# Side-chain substitutions in a minibinder designed against Sitophilus oryzae galectin

Target galectin sequence: MAHLSVIPGGPRPGLTIRVRGQAHPTGDRFIVDLQNGPDPSPRDIPFHISVRLNQGYVARNTLRHGNWDAEIGEGSLPILKGQPFDISITVEPHRYIVYINGQYFCEYPHRLPFDQVSHIYVHGDCSVHGVTFENYGPGHHHHHPPPHHGPPHGGPQPHFTNF

Starting binder sequence: PSPALRRVNAALDRVDAQLAQAQQQRAQEPDGENPNSPADQEIQRLYQQRRRLKRLRQRLEAMEQ

The predicted pose of the binder on its target:
């Protein structure tokens, strides 16, 4: 089922939004949006994550005044159809940091100010088991560079794919 | 993916969001018995749009192999 809720207290550095669910066995895609307002088709989505199960990658983008910016699609698809997933999005002053299933996935520099985010919307070909909000403020210093130890670089790696 | 495929996939993401909302709104309607409600009509329109986009995606994928 879809999940749409306000982010309690709004986004701030150190907030981690955690989405737990299961990808449908025959799913095409599911979406995690950090968006402006409660509209399911908002004009502004500061951080759009589209897990494209049939296309084999995760798209990241921003919807700005109704128009898509340039999409980032580099990297592998770390979520398998039919399997549980755990997506963590941490807000930092200059970027979002994303972990999927406990492994670093990407960073996404803010294209729109993060204070335009008021809601999280999760929908598509997944079952949402829970969305939680953990507040580890800037004093926790979990701002660190992406770990270079995902899979070895000889295996699947984040890259731009197809553009 | 090509620019055309990226645009189709982005459009599919938007249609799927609209479908999820329309379905949620329909589930909350107190009269539940109106098969031609605005929510039902919107759901029907969005399903047709999604089908069209998925057919276009399939054609583009075949042409770009």
């Amino acid at each position: 089922m879809a999940h749409l809720s306000v982010i309690p207290g709004g986004p701030r550095p150190g907030l981690t939004i955690r989405v737990r669910g299961q990808a449908h066995p025959t799913g095409d895609r599911f979406i995690v949006d950090l968006q402006n307002g409660p509209d399911p088709s908002p004009r502004d989505i500061p951080f759009h994550i589209s897990v494209r199960l049939n296309q084999g990658y995760v798209a990241r983008n921003t919807l700005r005044h109704g128009n898509w910016d340039a999409e980032i699609g580099e990297g592998s698809l770390p979520i398998l159809k039919g399997q549980p997933f755990d997506i963590s999005i941490t807000v930092e002053p200059h970027r979002y940091i994303v972990y999927i299933n406990g492994q670093y996935f990407c960073e996404y520099p803010h294209r729109l100010p993060f204070d335009q985010v008021s809601h999280i919307y999760v929908h598509g070909d997944c079952s949402v088991h829970g969305v939680t909000f953990e507040n580890y403020g800037p004093g926790h210093h979990h701002h660190h560079p992406p770990p270079h130890h995902g899979p070895p670089h000889g295996g699947p790696q984040p890259h731009f794919t197809n553009f | 993916p090509s620019p055309a495929l990226r645009r189709v996939n982005a459009a599919l993401d938007r249609v799927d969001a609209q479908l999820a909302q329309a379905q949620q709104q329909r589930a909350q309607e107190p009269d539940g018995e109106n098969p031609n409600s605005p929510a039902d009509q919107e759901i029907q329109r969005l399903y047709q749009q999604r089908r069209r986009l998925k057919r276009l995606r399939q054609r583009l994928e075949a042409m770009e192999q």

The site lay on target strands carrying Arg29, His48, Ser50, Arg52, Trp68 and His123, bordered by loops containing the target's Asp28 and Pro40. The 65-residue binder met it mainly through helix 1, with Arg57 contributing from helix 2. All structures and binding effects are model predictions, not measurements.

Each mutant was compared with the parent sequence, the best design at that point. Residues belong to the binder unless assigned to the target.

## 1. A10S/A17Y/Q18V/E61Q

A10S/A17Y/Q18V/E61Q was predicted to compromise binding severely. Ser10 stayed against target Trp68, Val18 remained peripheral, and Gln61 hydrogen-bonded to target Gln55. Tyr17 made extensive contact with the target's Pro40 loop, but Arg14 lost its hydrogen bond to the backbone of target Pro42. The added contacts do not explain so large a decline.

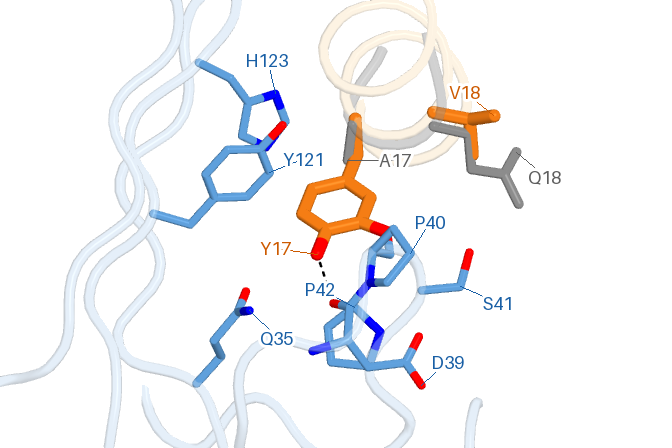
A17Y/Q18V near target Pro40, Tyr121 and His123, with old side chains gray, new ones orange and target residues blue. Here and below, any dashes link polar atoms that lie close in one sampled model; the text counts only contacts that most of the models share.

## 2. L12F/R14E/Q18R/R57Y

The predicted affinity conferred by L12F/R14E/Q18R/R57Y trailed far behind that of the parent sequence. No reliable binding mode emerged. Glu14 reversed the charge of a residue that had rested on target Trp68, and Tyr57 could not form Arg57's salt bridge to target Asp28; either may have contributed.

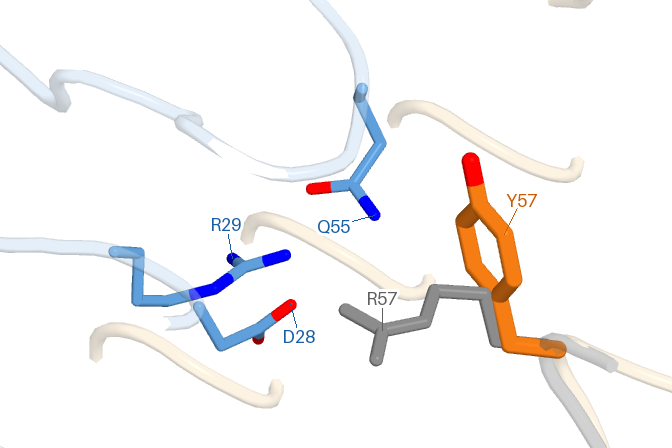
R57Y overlaid on the parent pose, beside target Asp28, Arg29 and Gln55.

## 3. P3T/Q18I/A20T/R57Y

Against the parent sequence, P3T/Q18I/A20T/R57Y likely lost heavily on binding. The complex could not be modelled with confidence. Pro3 and Gln18 had contributed little contact, so suspicion fell on the missing Arg57 charge or the branched threonine facing target His123.

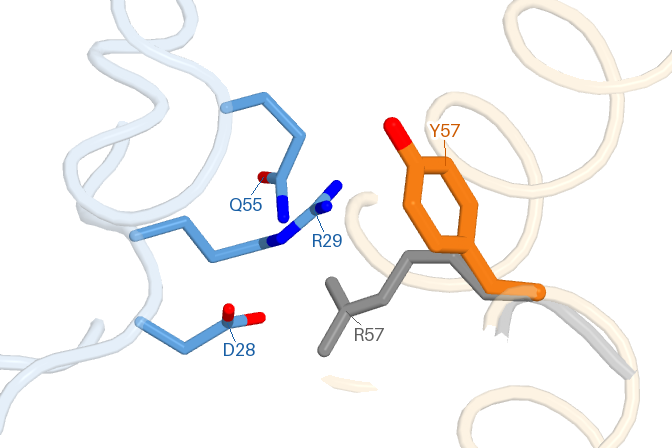
R57Y superimposed on the parent pose, near target Asp28, Arg29 and Gln55.

## 4. P1F/L12W/R14Y/A20E

Following P1F/L12W/R14Y/A20E, the binder was predicted to bind far more weakly. Its position was unresolved. All four original residues had touched the target, and aromatic rings replaced three, including Leu12 against target Arg29 and Arg14 against target Trp68. Poor shape matching was one possible cause.

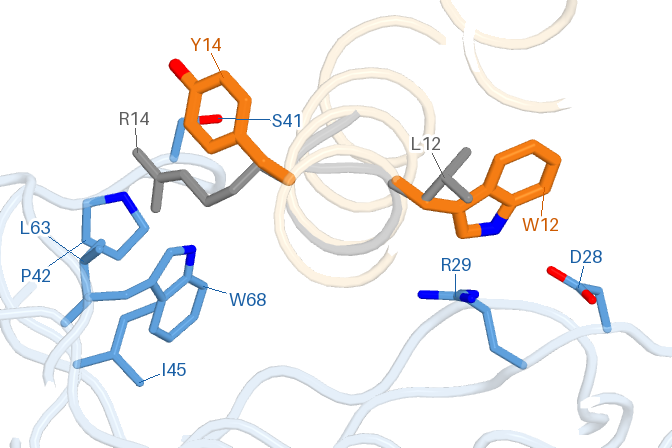
R14Y/L12W overlaid on the parent pose, near target Arg29, Pro42 and Trp68.

## 5. A20I/Q24A

With A20I/Q24A applied, contact with the target was expected to strengthen. Ala20 had touched only target His123, whereas Ile20 also reached target Pro40, plausibly burying more nonpolar surface between the two rings. Position 24 made no lasting contact before or after. Elsewhere, Asn9 met target Gln55, the Ala10 backbone hydrogen-bonded to target Trp68, and Arg14 did so to target Ser41. This mutant became the parent sequence.

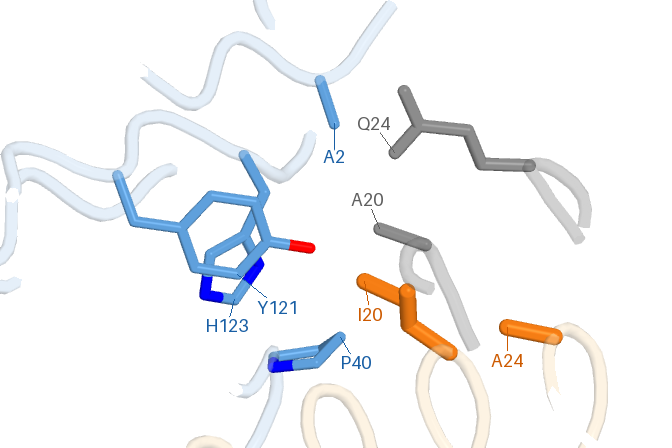
A20I/Q24A with target Pro40, Tyr121 and His123.

## 6. A10E/L12I/Q18D/E61F

A10E/L12I/Q18D/E61F was likely very detrimental to binding relative to the parent sequence. No dependable pose was found. Glu10 put a carboxylate where alanine had lain against target Trp68, near the target's Glu71, so charge repulsion was possible, although the substitutions could not be separated.

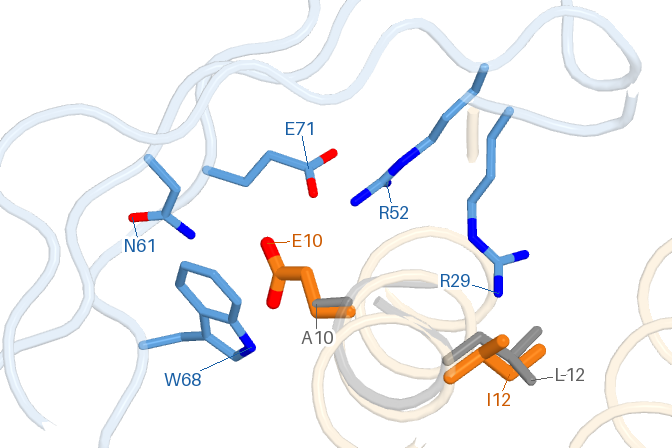
A10E/L12I overlaid on the parent pose, near target Arg29, Trp68 and Glu71.

## 7. N9T/D13R

Introducing N9T/D13R was expected to impair binding greatly. The binder shifted, and neither new residue held on to the target. Asp13 had formed salt bridges with target Arg29 and Arg52 and hydrogen bonds with target His48 and Ser50. An arginine presumably met repulsion in this basic pocket.

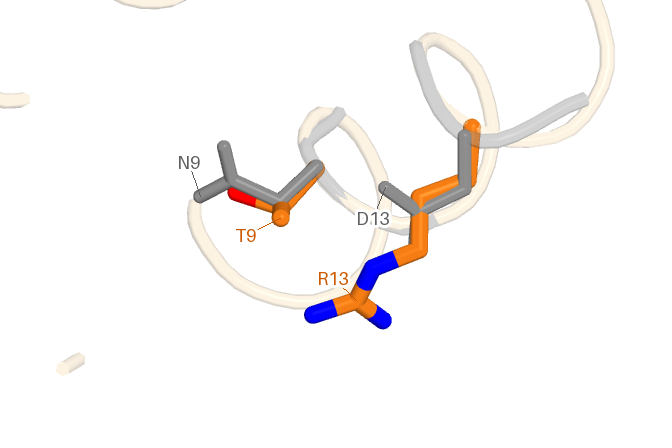
D13R/N9T with the parent binder overlaid on the new pose, where no target residue is close enough to draw.

## 8. N9S/L12V

The computed affinity of N9S/L12V fell well short of the parent's. The model settled on no clear arrangement. Asn9 had lain against target Arg52 and Gln55, and Leu12 against target Arg29. Shortening both may have left this side of the interface loosely packed.

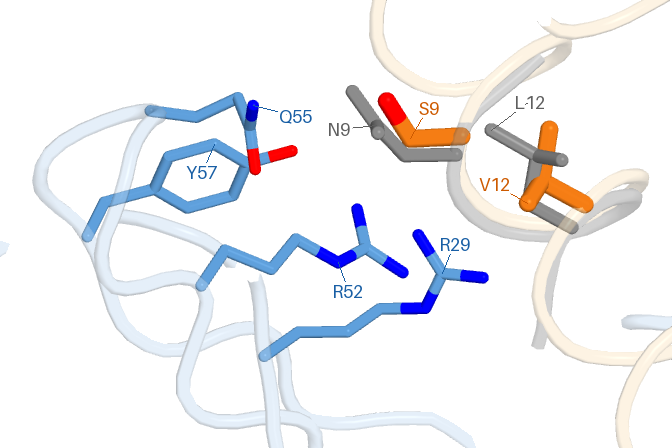
N9S/L12V overlaid on the parent pose, near target Arg29, Arg52 and Gln55.

## 9. P1Q/I20A/R59Q/E64Q

P1Q/I20A/R59Q/E64Q likely lost to the parent sequence on binding by a wide margin. Docking was uncertain. Arg59 and Glu64 had made no stable target contact, but the mutant gave up Pro1, which touched target Tyr57, and the isoleucine that reached target Pro40. The result was consistent with a benefit from bulk at position 20, without isolating it.

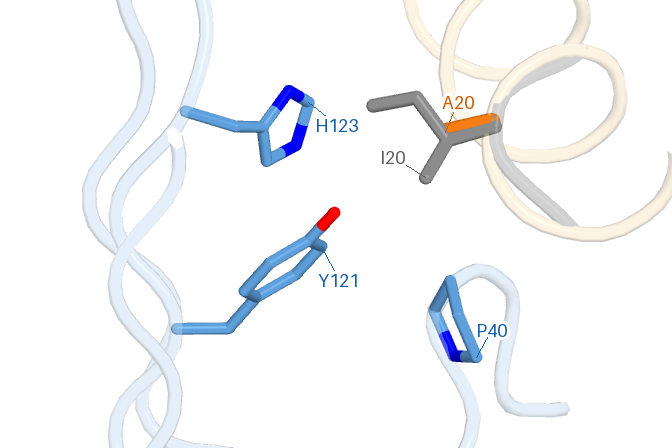
I20A overlaid on the parent pose, beside target Pro40, Tyr121 and His123.

## 10. P1V/R14S/A17E/Q21Y

After P1V/R14S/A17E/Q21Y, modelled binding was much weaker. The binder adopted another pose, with all four positions disengaged. Serine was presumably too short to replace Arg14, which had linked the target's Ser41 and Pro42 to its Leu63 and Trp68. Glu17 also introduced charge where alanine had fitted against target Ser41.

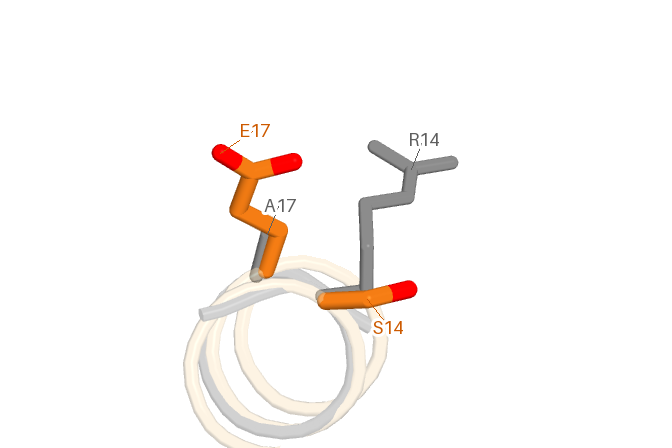
R14S/A17E with the parent binder overlaid on the new pose, out of range of any target residue.

## 11. R6Q/N9L

R6Q/N9L was expected to weaken contact with the target. In an altered pose, Gln6 lacked Arg6's contact with target Glu71, and Leu9 lay against target His65 instead of target Arg52 and Gln55. Losing a complementary charge and a polar amide may have loosened the start of helix 1.

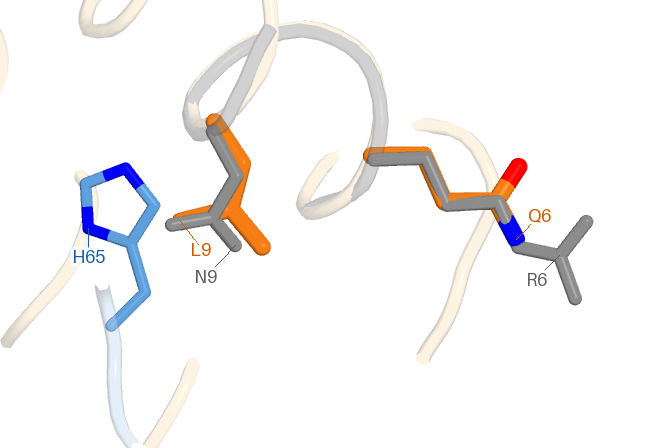
N9L/R6Q with the parent binder overlaid on the new pose, near target His65.

## 12. N9V/R14K

Relative to the parent sequence, N9V/R14K was likely highly unfavorable for binding. No credible complex resulted. Lysine kept Arg14's charge but lacked its flat, multiply hydrogen-bonding guanidinium group, while valine removed the amide beside target Arg52. Retaining the charge was apparently insufficient in this pairing.

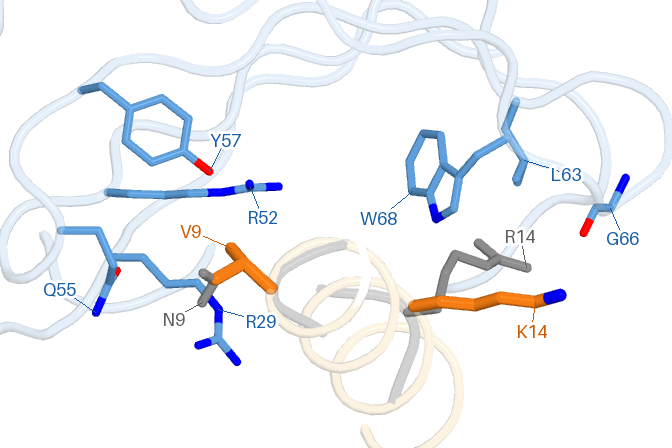
R14K/N9V overlaid on the parent pose, near target Arg52, Leu63 and Trp68.

## 13. A10H/R14L/I20L/E61P

A10H/R14L/I20L/E61P was predicted to reduce binding sharply. His10 gained hydrogen bonds to target Asn61 and Glu71. However, Leu14 kept only the contact with target Trp68, and Leu20 touched target His123 but not target Pro40. Losing hold of the target's Pro40 loop may have outweighed the gains, and Pro61 could have distorted helix 2.

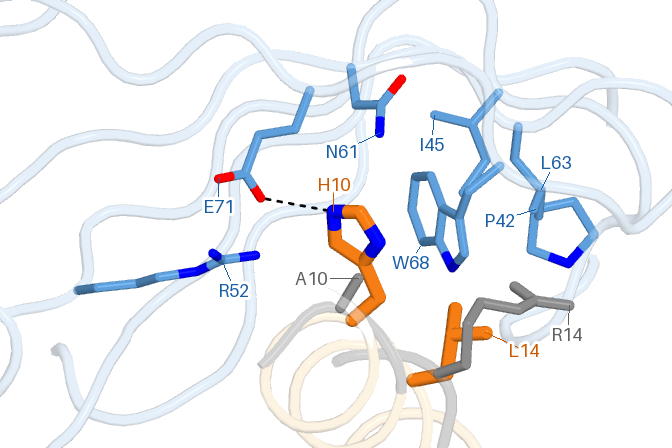
A10H/R14L near target Asn61, Trp68 and Glu71.

## 14. D13Y/R57L

D13Y/R57L conferred a predicted affinity far below that of the parent sequence. The binder could not be placed reliably. The pair removed Asp13's salt bridges to target Arg29 and Arg52 and Arg57's to target Asp28. A bulky, neutral ring presumably suited the aspartate's pocket poorly.

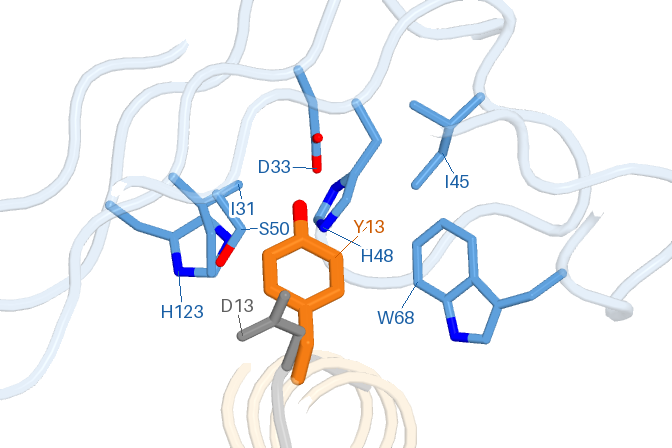
D13Y overlaid on the parent pose, near target Ile31, His48 and Ser50.

## 15. Q18A/I20D

Against the parent sequence, Q18A/I20D was a likely and substantial loss for binding. The pose changed, leaving both positions free of the target. Gln18 had only grazed target Ser41, so the likelier cause was a short, charged aspartate replacing the isoleucine between target Pro40 and His123.

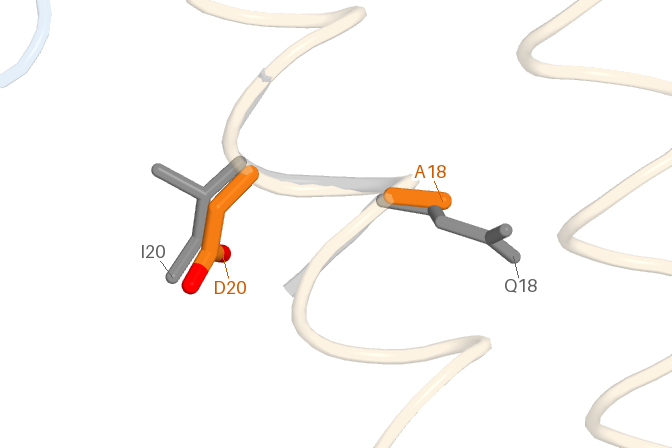
I20D/Q18A with the parent binder overlaid on the new pose, with no target residue nearby.

## 16. N9I/E61K

Following N9I/E61K, the binder was computed to bind much more weakly. Its orientation was indeterminate. Glu61 had scarcely reached target Gln55, which pointed to the nonpolar replacement of Asn9, although Lys61 also added positive charge toward an arginine-bearing surface.

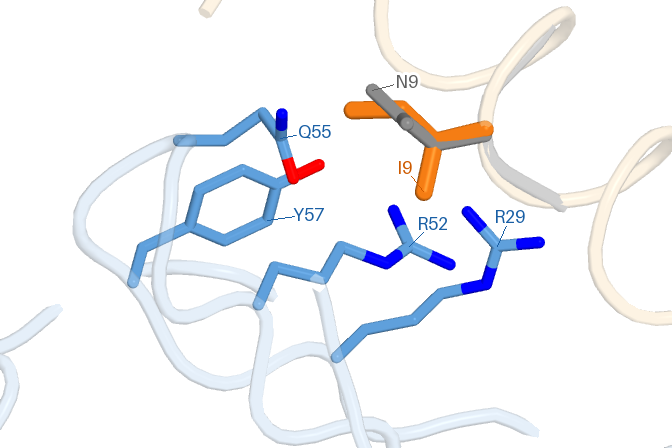
N9I overlaid on the parent pose, near target Arg29, Arg52 and Gln55.

## 17. A17V/R57Y

With A17V/R57Y, contact with the target was predicted to weaken markedly. Val17 added contact with target Pro40, but the hydrogen bonds from Ala10 to target Trp68 and Arg14 to target Ser41 disappeared, suggesting that its bulk displaced helix 1. The binder's Tyr57 hydrogen-bonded to target Gln55 but forfeited the salt bridge to target Asp28. New contacts from Asn9 and Lys54 evidently did not compensate.

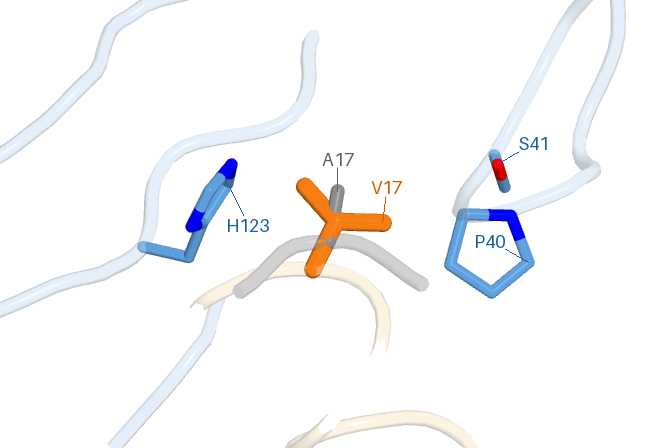
A17V beside target Pro40, Ser41 and His123.

## 18. A10Q/L12I/I20Y/Q21Y

A10Q/L12I/I20Y/Q21Y was likely beneficial for binding relative to the parent sequence. Gln10 and Ile12 maintained packing on target Trp68 and Arg29, respectively. Tyr20 left target Pro40 to lie along target His123 and Gly124 and hydrogen-bond to target Asp125. Tyr21 covered target Leu4 and Pro40 and made a backbone hydrogen bond with target Tyr121. Ala17 moved from target Ser41 toward target Tyr121 and His123, and Lys54 formed a salt bridge with target Asp28.

The two rings plausibly extended the interface, but no substitution could be credited alone. Ile12 and Tyr21 had also appeared in mutants 6 and 10, which fared poorly, so context mattered. All four were carried into the new parent sequence.

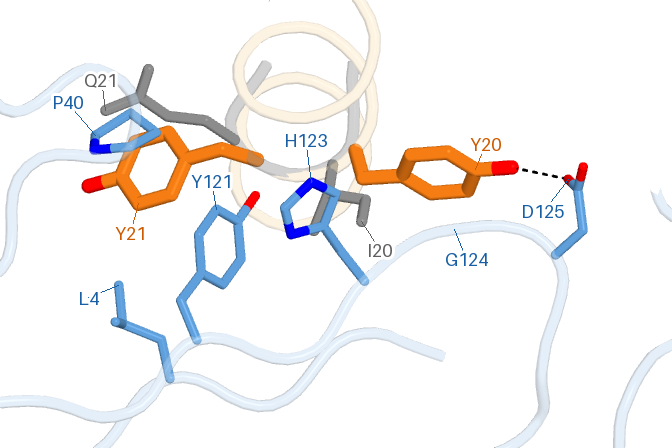
I20Y/Q21Y with the parent binder overlaid on the new pose, near target Leu4, Pro40, His123 and Asp125.

## 19. N9R/I12V/R14L/K54D

N9R/I12V/R14L/K54D was expected to compromise binding badly. No trustworthy pose remained. Arg9 put positive charge where asparagine had hydrogen-bonded to target Arg29, and Asp54 put negative charge opposite target Asp28, both plausibly repulsive. Leu14 could not supply Arg14's hydrogen bond to the backbone of target Pro42.

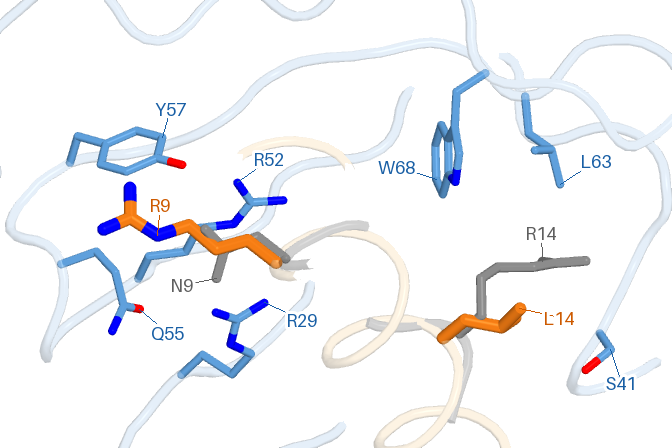
N9R/R14L overlaid on the parent pose, near target Arg29, Arg52 and Trp68.

## Final design and target preferences

Mutant 18 was the best design overall, carrying A10Q/L12I/A20Y/Q21Y/Q24A relative to the start. Its interface was confidently modelled, and its predicted binding was far better than that of the starting binder.

Final binder sequence: PSPALRRVNQAIDRVDAQLYYAQAQRAQEPDGENPNSPADQEIQRLYQQRRRLKRLRQRLEAMEQ

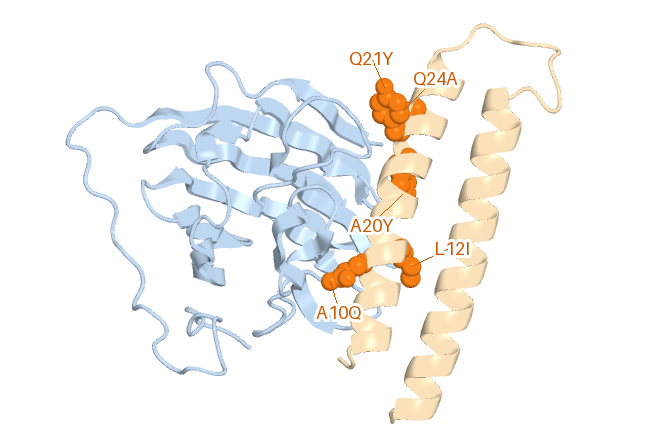
The final complex, with the target pale blue, the binder pale orange and side chains differing from the start as orange spheres.

Because substitutions always came in groups, preferences at single positions were inferred. The predictions favored a polar core on helix 1: aspartate at 13 between target Arg29 and Arg52, asparagine at 9 beside those arginines, and arginine at 14 spanning target Trp68 and the Pro40 loop. Every mutant that altered one of these was predicted to bind more weakly.

Around this core, the predictions favored arginine at 6 near target Glu71, alanine or glutamine at 10, leucine or isoleucine at 12, and a small alanine at 17. Lys54 and Arg57 supplied positive charge opposite target Asp28. The clearest room for added surface lay near target Pro40 and His123, filled by isoleucine at 20 or, better, by tyrosines at 20 and 21.

The predictions argued against positive charge at 9 or 13, acidic residues at 10, 20 or 54, larger residues at 17, and trading established salt bridges or hydrogen bonds for additional packing.